Our target was a bacterial RidA family protein, with this sequence: MALSKKRKPARRKSARQEISVPGLNPPISHYTDAVRFGNLLFLSGLAPLDAKGRLVGGSDPAKQTLKIFRNMKRILDAAGVGFGDVLKVTVYLTHIADRPKINPVRQAFFGKSRPASTLVEVSNLVIPGMRVEIEAVVGLPD

The starting binder was a nanobody, numbered here sequentially along its chain: QVQLQESGGGLVQPGGSLRLSCAASGTTVSDVDMGWYRQAPGKERELVASIFSSGFTDYAESVEGRFTISRDNVKNTLYLQMNSLKPEDTAMYYCRDDSSMSWGQGTQVTVSS

The predicted pose of the binder on its target:
């Protein structure tokens, strides 16, 4: 009998908000494109994928990084902020020697803005052929 | 306060060319990221071209090779050179200071025979 199924208490207003951005690849695991908490925005790791989930850039880490930042721009635009609002990036490479190949792309997008940065080599990334994945934390206006 | 004023839109035949201008005040176009966006009837506004403060340029796939974004630092003006125009390029075109999130009022581009 459904009478014991009382209406839940009104949902608490929360600073936590899941954000899904049109035009990005569909999630391939249990995640959303970004999560906002207060004045911070946490981006899921961005892969160099088109909206159909296909790898863009072939084996070229600079082209893969370009696609990652195009994907990041979609999220930043949806949040009403820009690359100058990015606080921290973490760059995951499958080959550490790719660092000098992707750095010019980072400088092109970030310009004078210099986010905190971690760059490391990892043994694998989730999609065959991926050489780069980047996650970020972004500051939002109050 | 950032103010942006677009101009240079109009009616043009397929295959033709137009040059859009965006005069800026309250910001310096070489110091910020700037972009051209467009909105066709019944569609969402989409990014067409970006020029970053670094000088790096990037284009939507649909316009790459046909459109060129540039800036004139003396006139403090952003440009979009549009060549080989197609009916699908018909839209209201807006310039934006991506750093301050400021928009211009737009200029209409119509491509029809």
């Amino acid at each position: 009998m459904a009478l014991s199924k009382k209406r839940k208490p009104a949902r608490r207003k929360s600073a936590r908000q899941e954000i899904s951005v049109p035009g990005l690849n569909p999630p391939i695991s249990h995640y959303t494109d970004a999560v906002r908490f207060g004045n911070l925005l946490f981006l899921s790791g961005l892969a160099p994928l088109d909206a159909k989930g296909r790898l863009v850039g072939g084996s070229d880490p600079a082209k893969q990084t370009l696609k990652i930042f195009r994907n990041m721009k979609r999220i930043l635009d949806a949040a009403g902020v820009g690359f100058g609002d990015v606080l921290k990036v973490t760059v995951y490479l499958t080959h550490i020697a790719d660092r000098p190949k992707i750095n010019p792309v980072r400088q092109a997008f970030f310009g004078k803005s210099r986010p905190a940065s971690t760059l490391v080599e990892v043994s694998n990334l989730v999609i065959p052929g991926m050489r780069v994945e980047i996650e970020a934390v972004v500051g939002l206006p109050d | 306060q950032v103010q942006l004023q677009e101009s240079g839109g109009g009616l043009v035949q397929p295959g033709g060319s137009l040059r859009l201008s965006c005069a800026a005040s309250g910001t310096t176009v070489s110091d910020v990221d700037m972009g051209w966006y467009r909105q066709a009837p019944g569609k969402e506004r989409e990014l067409v071209a970006s020029i970053f403060s670094s000088g790096f340029t990037d284009y939507a796939e649909s316009v790459e090779g046909r459109f060129t974004i540039s800036r004139d630092n003396v006139k403090n003006t952003l440009y979009l050179q549009m060549n080989s125009l197609k009916p699908e390029d018909t839209a209201m075109y807006y310039c934006r200071d991506d750093s301050s999130m400021s928009w211009g009022q737009g200029t209409q581009v119509t491509v029809s025979s």

The site was mostly helical. The target offered charges at Arg70, Lys73 and Asp77 and a hydrophobic surface at Leu66, Phe83, Ala108 and Phe109, with loops around Gly80 and Lys112 alongside. Every structure and binding outcome you will meet here was computed rather than measured. Each variant was built on, and compared with, the best design up to that point, which I will call the reference.

We begin with Ser53Thr, in the binder's CDR2, where the serine only grazed the target's Gly111. For this variant, the predicted strength of binding grew. The threonine brushed both Gly111 and Lys112, so its extra methyl group may have improved the fit against that loop, although such light contacts explain little. Thr53 became part of the reference.

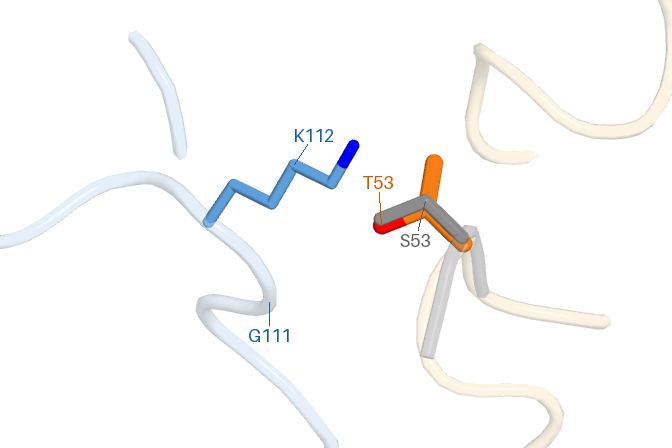
Ser53Thr beside the target's Gly111 and Lys112, with the old side chain gray, the new one orange and target residues blue, as in all the close-ups. The close-ups each come from a single predicted structure, whose polar contacts are dashed; some don't hold up in repeat predictions, and the text doesn't count them.

Next came Thr28Pro/Ser54Asn. Thr28, in CDR1, had no steady contact, while Ser54, in CDR2, sat against the target's Ala108 and hydrogen-bonded to its backbone. Against the reference, the pair was predicted to make a far poorer binder, with no reliable placement on the target. Asparagine may have been too long for that hydrogen bond, or proline may have distorted CDR1. Neither was kept.

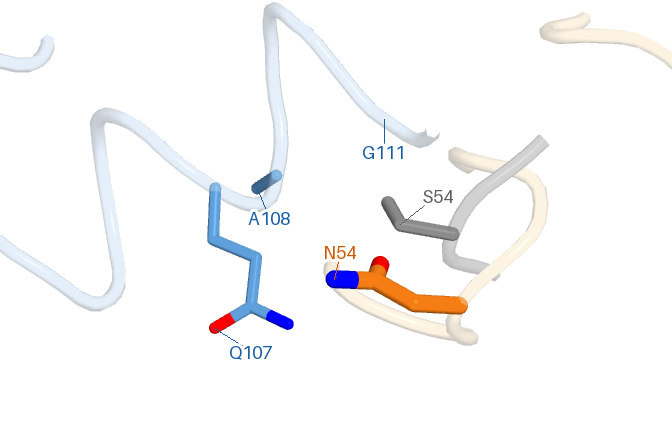
Ser54Asn near the target's Gln107, Ala108 and Gly111.

Phe52Thr/Asp98Tyr changed two loops. Phe52, in CDR2, rested on the target's Phe83 and Phe109, and Asp98, in CDR3, formed a salt bridge with its Lys73. Bearing these substitutions, the binder was expected to bind much less strongly, and its position became uncertain. It had given up an aromatic ring and a complementary charge together, and either loss could have been enough.

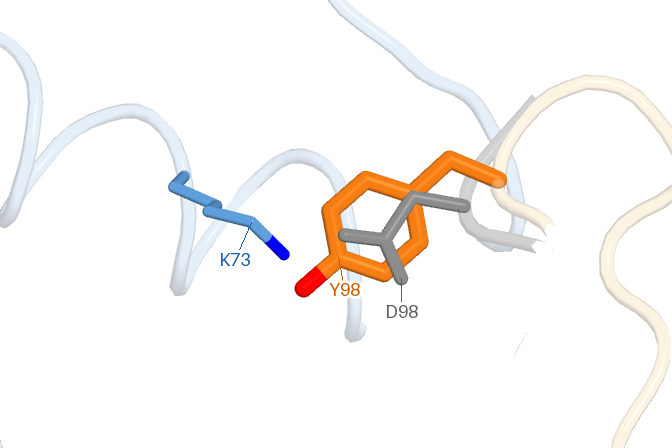
Asp98Tyr near the target's Lys73, with the variant laid onto the reference's pose.

Asp58Tyr replaced a CDR2 aspartate that lay against the target's Arg70 and made a salt bridge with it. Judged against the reference, this mutation conferred greatly diminished binding in the model, and no dependable complex emerged. Tyrosine can stack on arginine, but here that apparently could not replace the attraction of opposite charges.

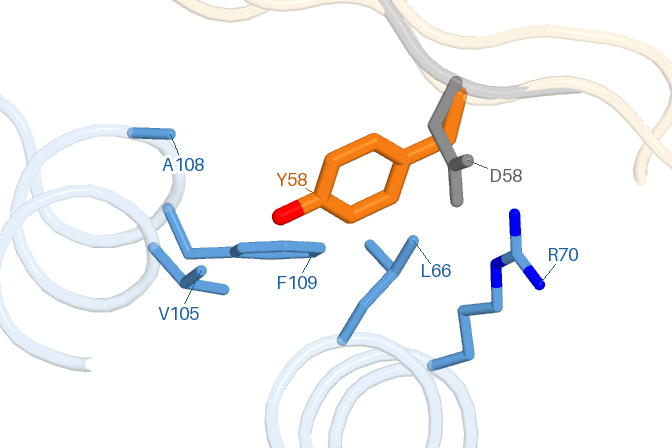
Asp58Tyr, laid onto the reference's pose, among the target's Leu66, Arg70, Val105, Ala108 and Phe109.

Phe56Ile concerned the CDR2 ring nestled against the target's Leu66, Ala108 and Phe109. What it did to predicted binding was weaken it sharply, leaving no trustworthy pose. Isoleucine is hydrophobic too, so I infer that shape mattered: a shorter, branched side chain probably could not cover what the flat ring had covered.

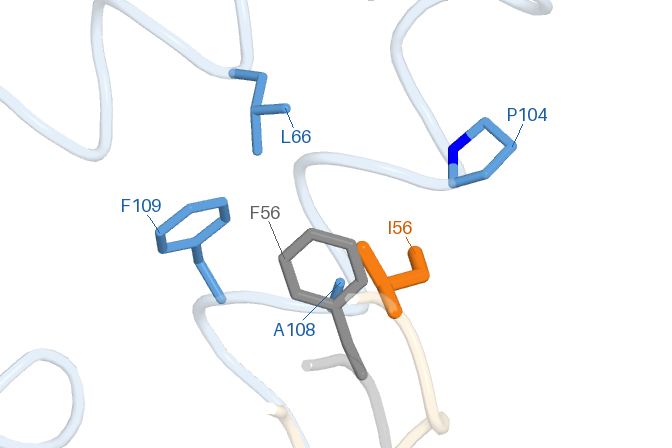
Phe56Ile with the target's Leu66, Pro104, Ala108 and Phe109.

In Tyr59Asn/Asp98Glu, one mutation removed a CDR2 tyrosine that skimmed the target's Arg70, and the other lengthened the acid paired with its Lys73. For this variant, the computed strength of binding shrank drastically, and the arrangement of the two proteins was unresolved. Since the charge survived, glutamate's extra reach may have spoiled the salt bridge, though Tyr59 might equally have been supporting the binder's fold.

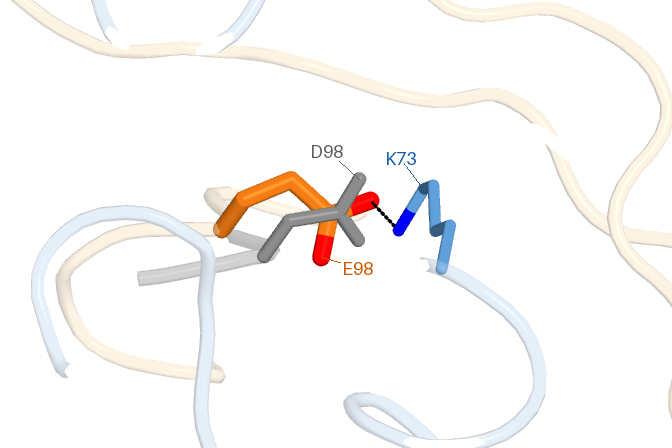
Asp98Glu beside the target's Lys73.

Asp58Asn/Met101Trp neutralized the partner of the target's Arg70 and enlarged a CDR3 residue that lay on its Gly80 and Val81. The result was predicted to be a much poorer binder than the reference, without a credible docking position. Asparagine keeps roughly the shape of aspartate, which would again point to charge, but the bulky tryptophan was an equally possible cause.

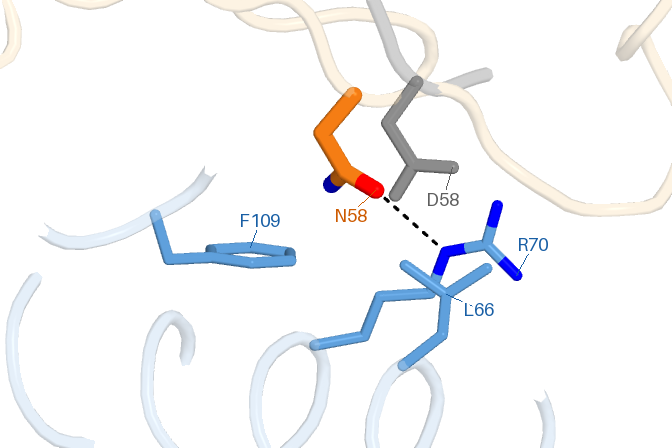
Asp58Asn with the target's Leu66, Arg70 and Phe109.

Asp33Leu/Ser50Trp altered two light contacts: Asp33, in CDR1, grazed the target's Phe109, and Ser50, in CDR2, grazed its Lys73. With these substitutions, the modelled binder bound far less strongly and could not be placed with confidence. A light contact need not mean spare room, and either larger side chain may have crowded the interface.

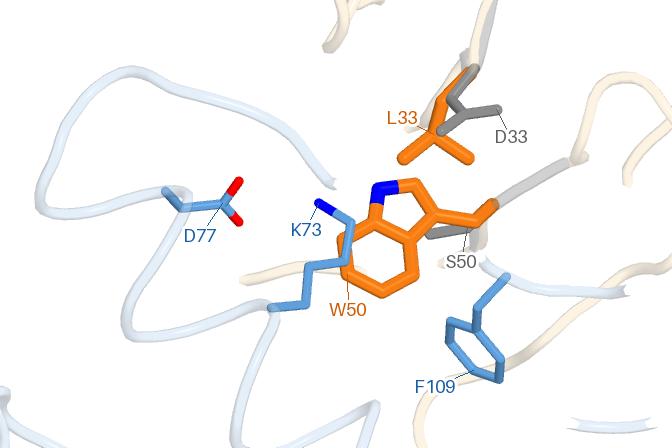
Ser50Trp and Asp33Leu, laid onto the reference's pose, near the target's Lys73, Asp77 and Phe109.

Ser99Tyr changed a CDR3 residue with no lasting contact with the target. It conferred severely diminished predicted binding, and the pose was no longer well defined. The contacts did not explain this. One possibility is that the tyrosine reshaped the short loop carrying the binder's Asp98 and Met101.

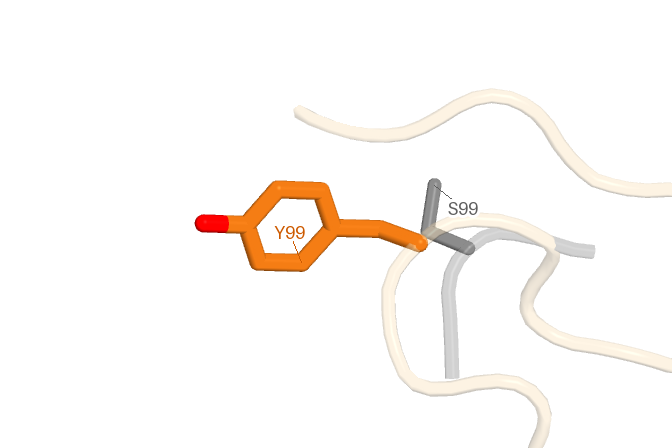
Ser99Tyr, with no target residue close enough to be drawn.

Then came Thr28Ile/Arg96Lys, still on the Thr53 reference. Thr28 made no steady contact, while Arg96, in CDR3, formed a salt bridge with the target's Asp77 but also sat near the like charge of its Lys73. What this pair did to computed binding was strengthen it greatly.

Ile28 still made no steady contact, and Lys96 kept both the salt bridge and the positive neighbor. The new contacts were elsewhere. The binder's framework Tyr37 now pressed against Asp77 and hydrogen-bonded to it, while the binder's Asp98 came close to that same acid, a possible cost. The slimmer lysine may have made room for Tyr37, but neither mutation was tested alone. Both were carried forward.

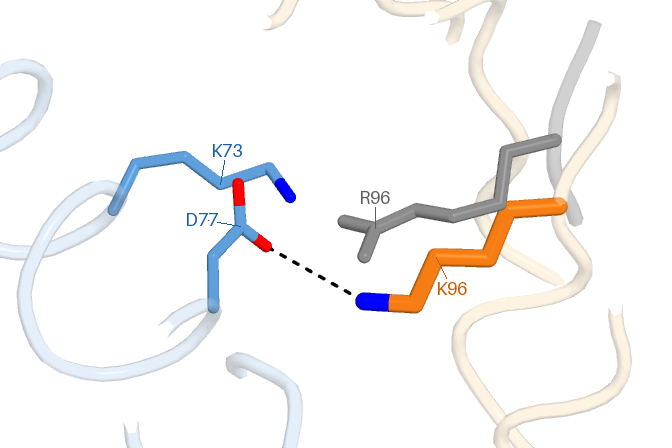
Arg96Lys with the target's Lys73 and Asp77.

On this new reference, Ser54Gln/Phe56Ile replaced the serine bonded to the backbone of the target's Ala108 and the ring lying on its Leu66, Ala108 and Phe109. For this variant, the expected strength of binding fell steeply, and no convincing complex formed. Phe56Ile had done as much alone in the earlier reference, so we learned little about the glutamine.

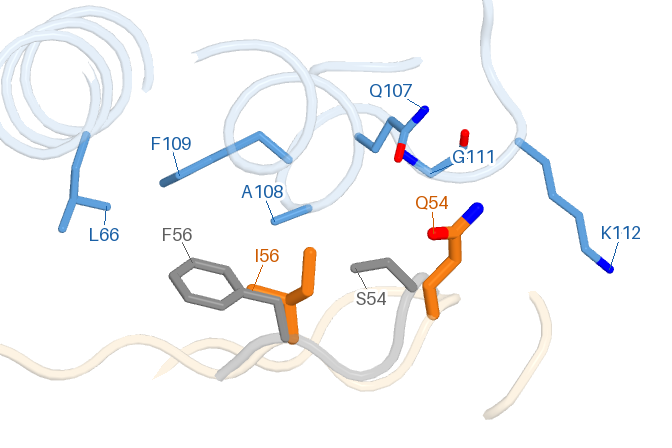
Phe56Ile and Ser54Gln, laid onto the reference's pose, near the target's Leu66, Gln107, Ala108, Phe109, Gly111 and Lys112.

Asp58Thr put a small polar residue in place of the acid paired with the target's Arg70. It was predicted to leave a far poorer binder, whose location on the target was unclear. Tyrosine, asparagine and threonine differ widely in shape but are all neutral, so the lost salt bridge was the simplest common explanation.

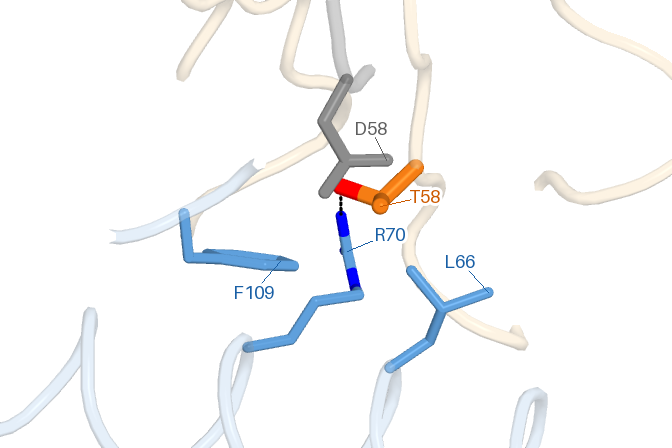
Asp58Thr with the target's Leu66, Arg70 and Phe109.

Asp33Phe changed the CDR1 aspartate, which by now lightly touched the target's Phe83 as well as Phe109. Bearing this substitution, the binder was predicted to bind much more weakly, with no settled pose. An aromatic ring beside two others might seem a natural fit, but as with the leucine variant, there may have been too little room, or the aspartate may have helped hold the binder's loops in shape.

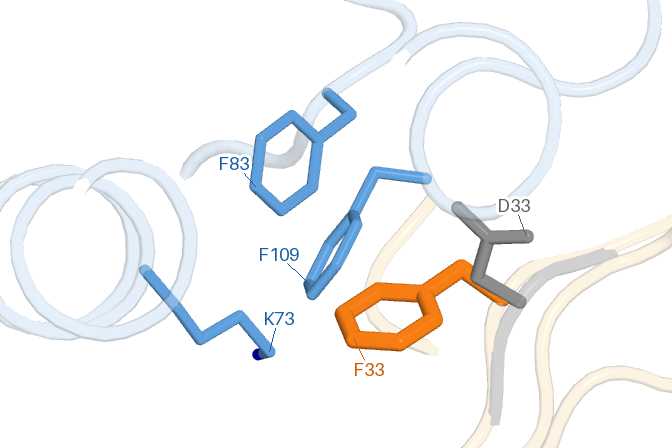
Asp33Phe, laid onto the reference's pose, near the target's Lys73, Phe83 and Phe109.

Ser50Lys/Ser54Trp enlarged two CDR2 serines, the first just reaching the target's Lys73 and the second hydrogen-bonded to its Ala108 backbone. Judged against the reference, the pair conferred much weaker modelled binding and no reliable orientation. Lysine would bring a positive charge toward Lys73, and tryptophan would probably be too large for the serine's place. Either could have been responsible.

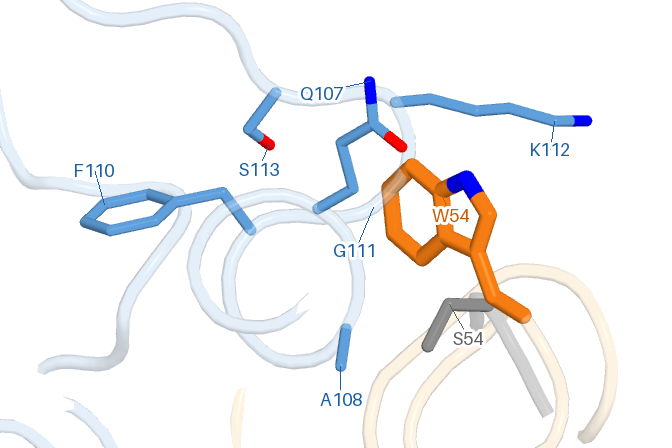
Ser54Trp near the target's Gln107, Ala108, Phe110, Gly111, Lys112 and Ser113.

Phe52Tyr/Thr57Ala added a hydroxyl to the ring resting on the target's Phe83 and Phe109, and trimmed a CDR2 residue that had no steady contact. The predicted effect was to strengthen binding. Tyr52 kept both aromatic partners and Ala57 stayed out of contact, but the binder's Thr53 now lay against the target's Lys112 and hydrogen-bonded to its backbone. CDR2 may have settled a little differently, though I cannot credit either mutation alone. Both were kept.

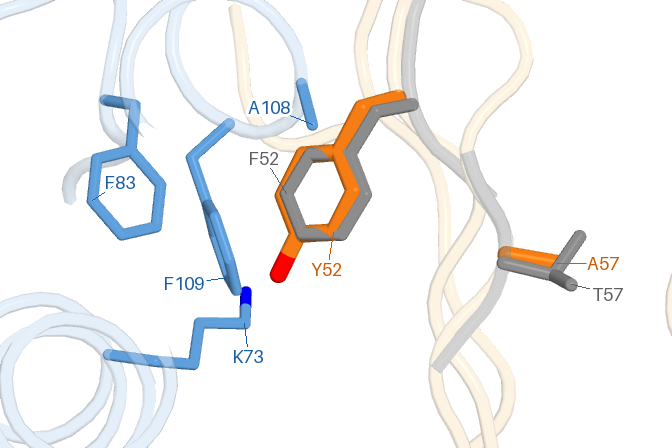
Phe52Tyr and Thr57Ala with the target's Lys73, Phe83, Ala108 and Phe109.

That made the best design overall Thr28Ile/Phe52Tyr/Ser53Thr/Thr57Ala/Arg96Lys, with this sequence: QVQLQESGGGLVQPGGSLRLSCAASGTIVSDVDMGWYRQAPGKERELVASIYTSGFADYAESVEGRFTISRDNVKNTLYLQMNSLKPEDTAMYYCKDDSSMSWGQGTQVTVSS

It was predicted to bind far better than the starting nanobody, through a confidently modelled interface. In that complex, the binder's Asp31 also formed a salt bridge with the target's Lys112, and its Met101 reached the target's Pro141.

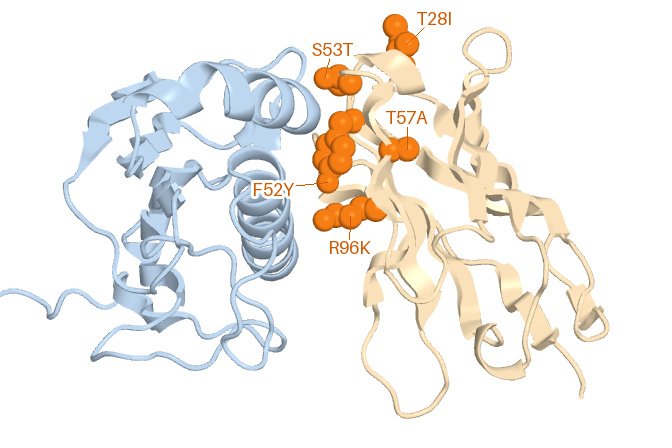
The whole final complex, with the target pale blue, the binder pale orange and the side chains that differ from the start as orange spheres.

So what did this target want? The predictions favored aromatic rings on its hydrophobic surface: tyrosine or phenylalanine at binder position 52 against Phe83 and Phe109, and phenylalanine at 56 against Leu66, Ala108 and Phe109. They favored complementary charges, with the binder's Asp58 facing Arg70, Asp98 facing Lys73 and Lys96 facing Asp77, supported by hydrogen bonds from its framework Tyr37. Small hydroxyl side chains suited the exposed target backbone, Ser54 at Ala108 and Thr53 at Lys112, while the binder's Met101 covered the loop at Gly80 and Val81.

The predictions argued against neutralizing position 58, replacing the ring at 56 with isoleucine, or putting a large ring at 33 or 99. Larger residues at 50, 54, 98 and 101 also fared badly, though only ever alongside another mutation. What the models favored was modest change that preserved the existing rings and salt bridges.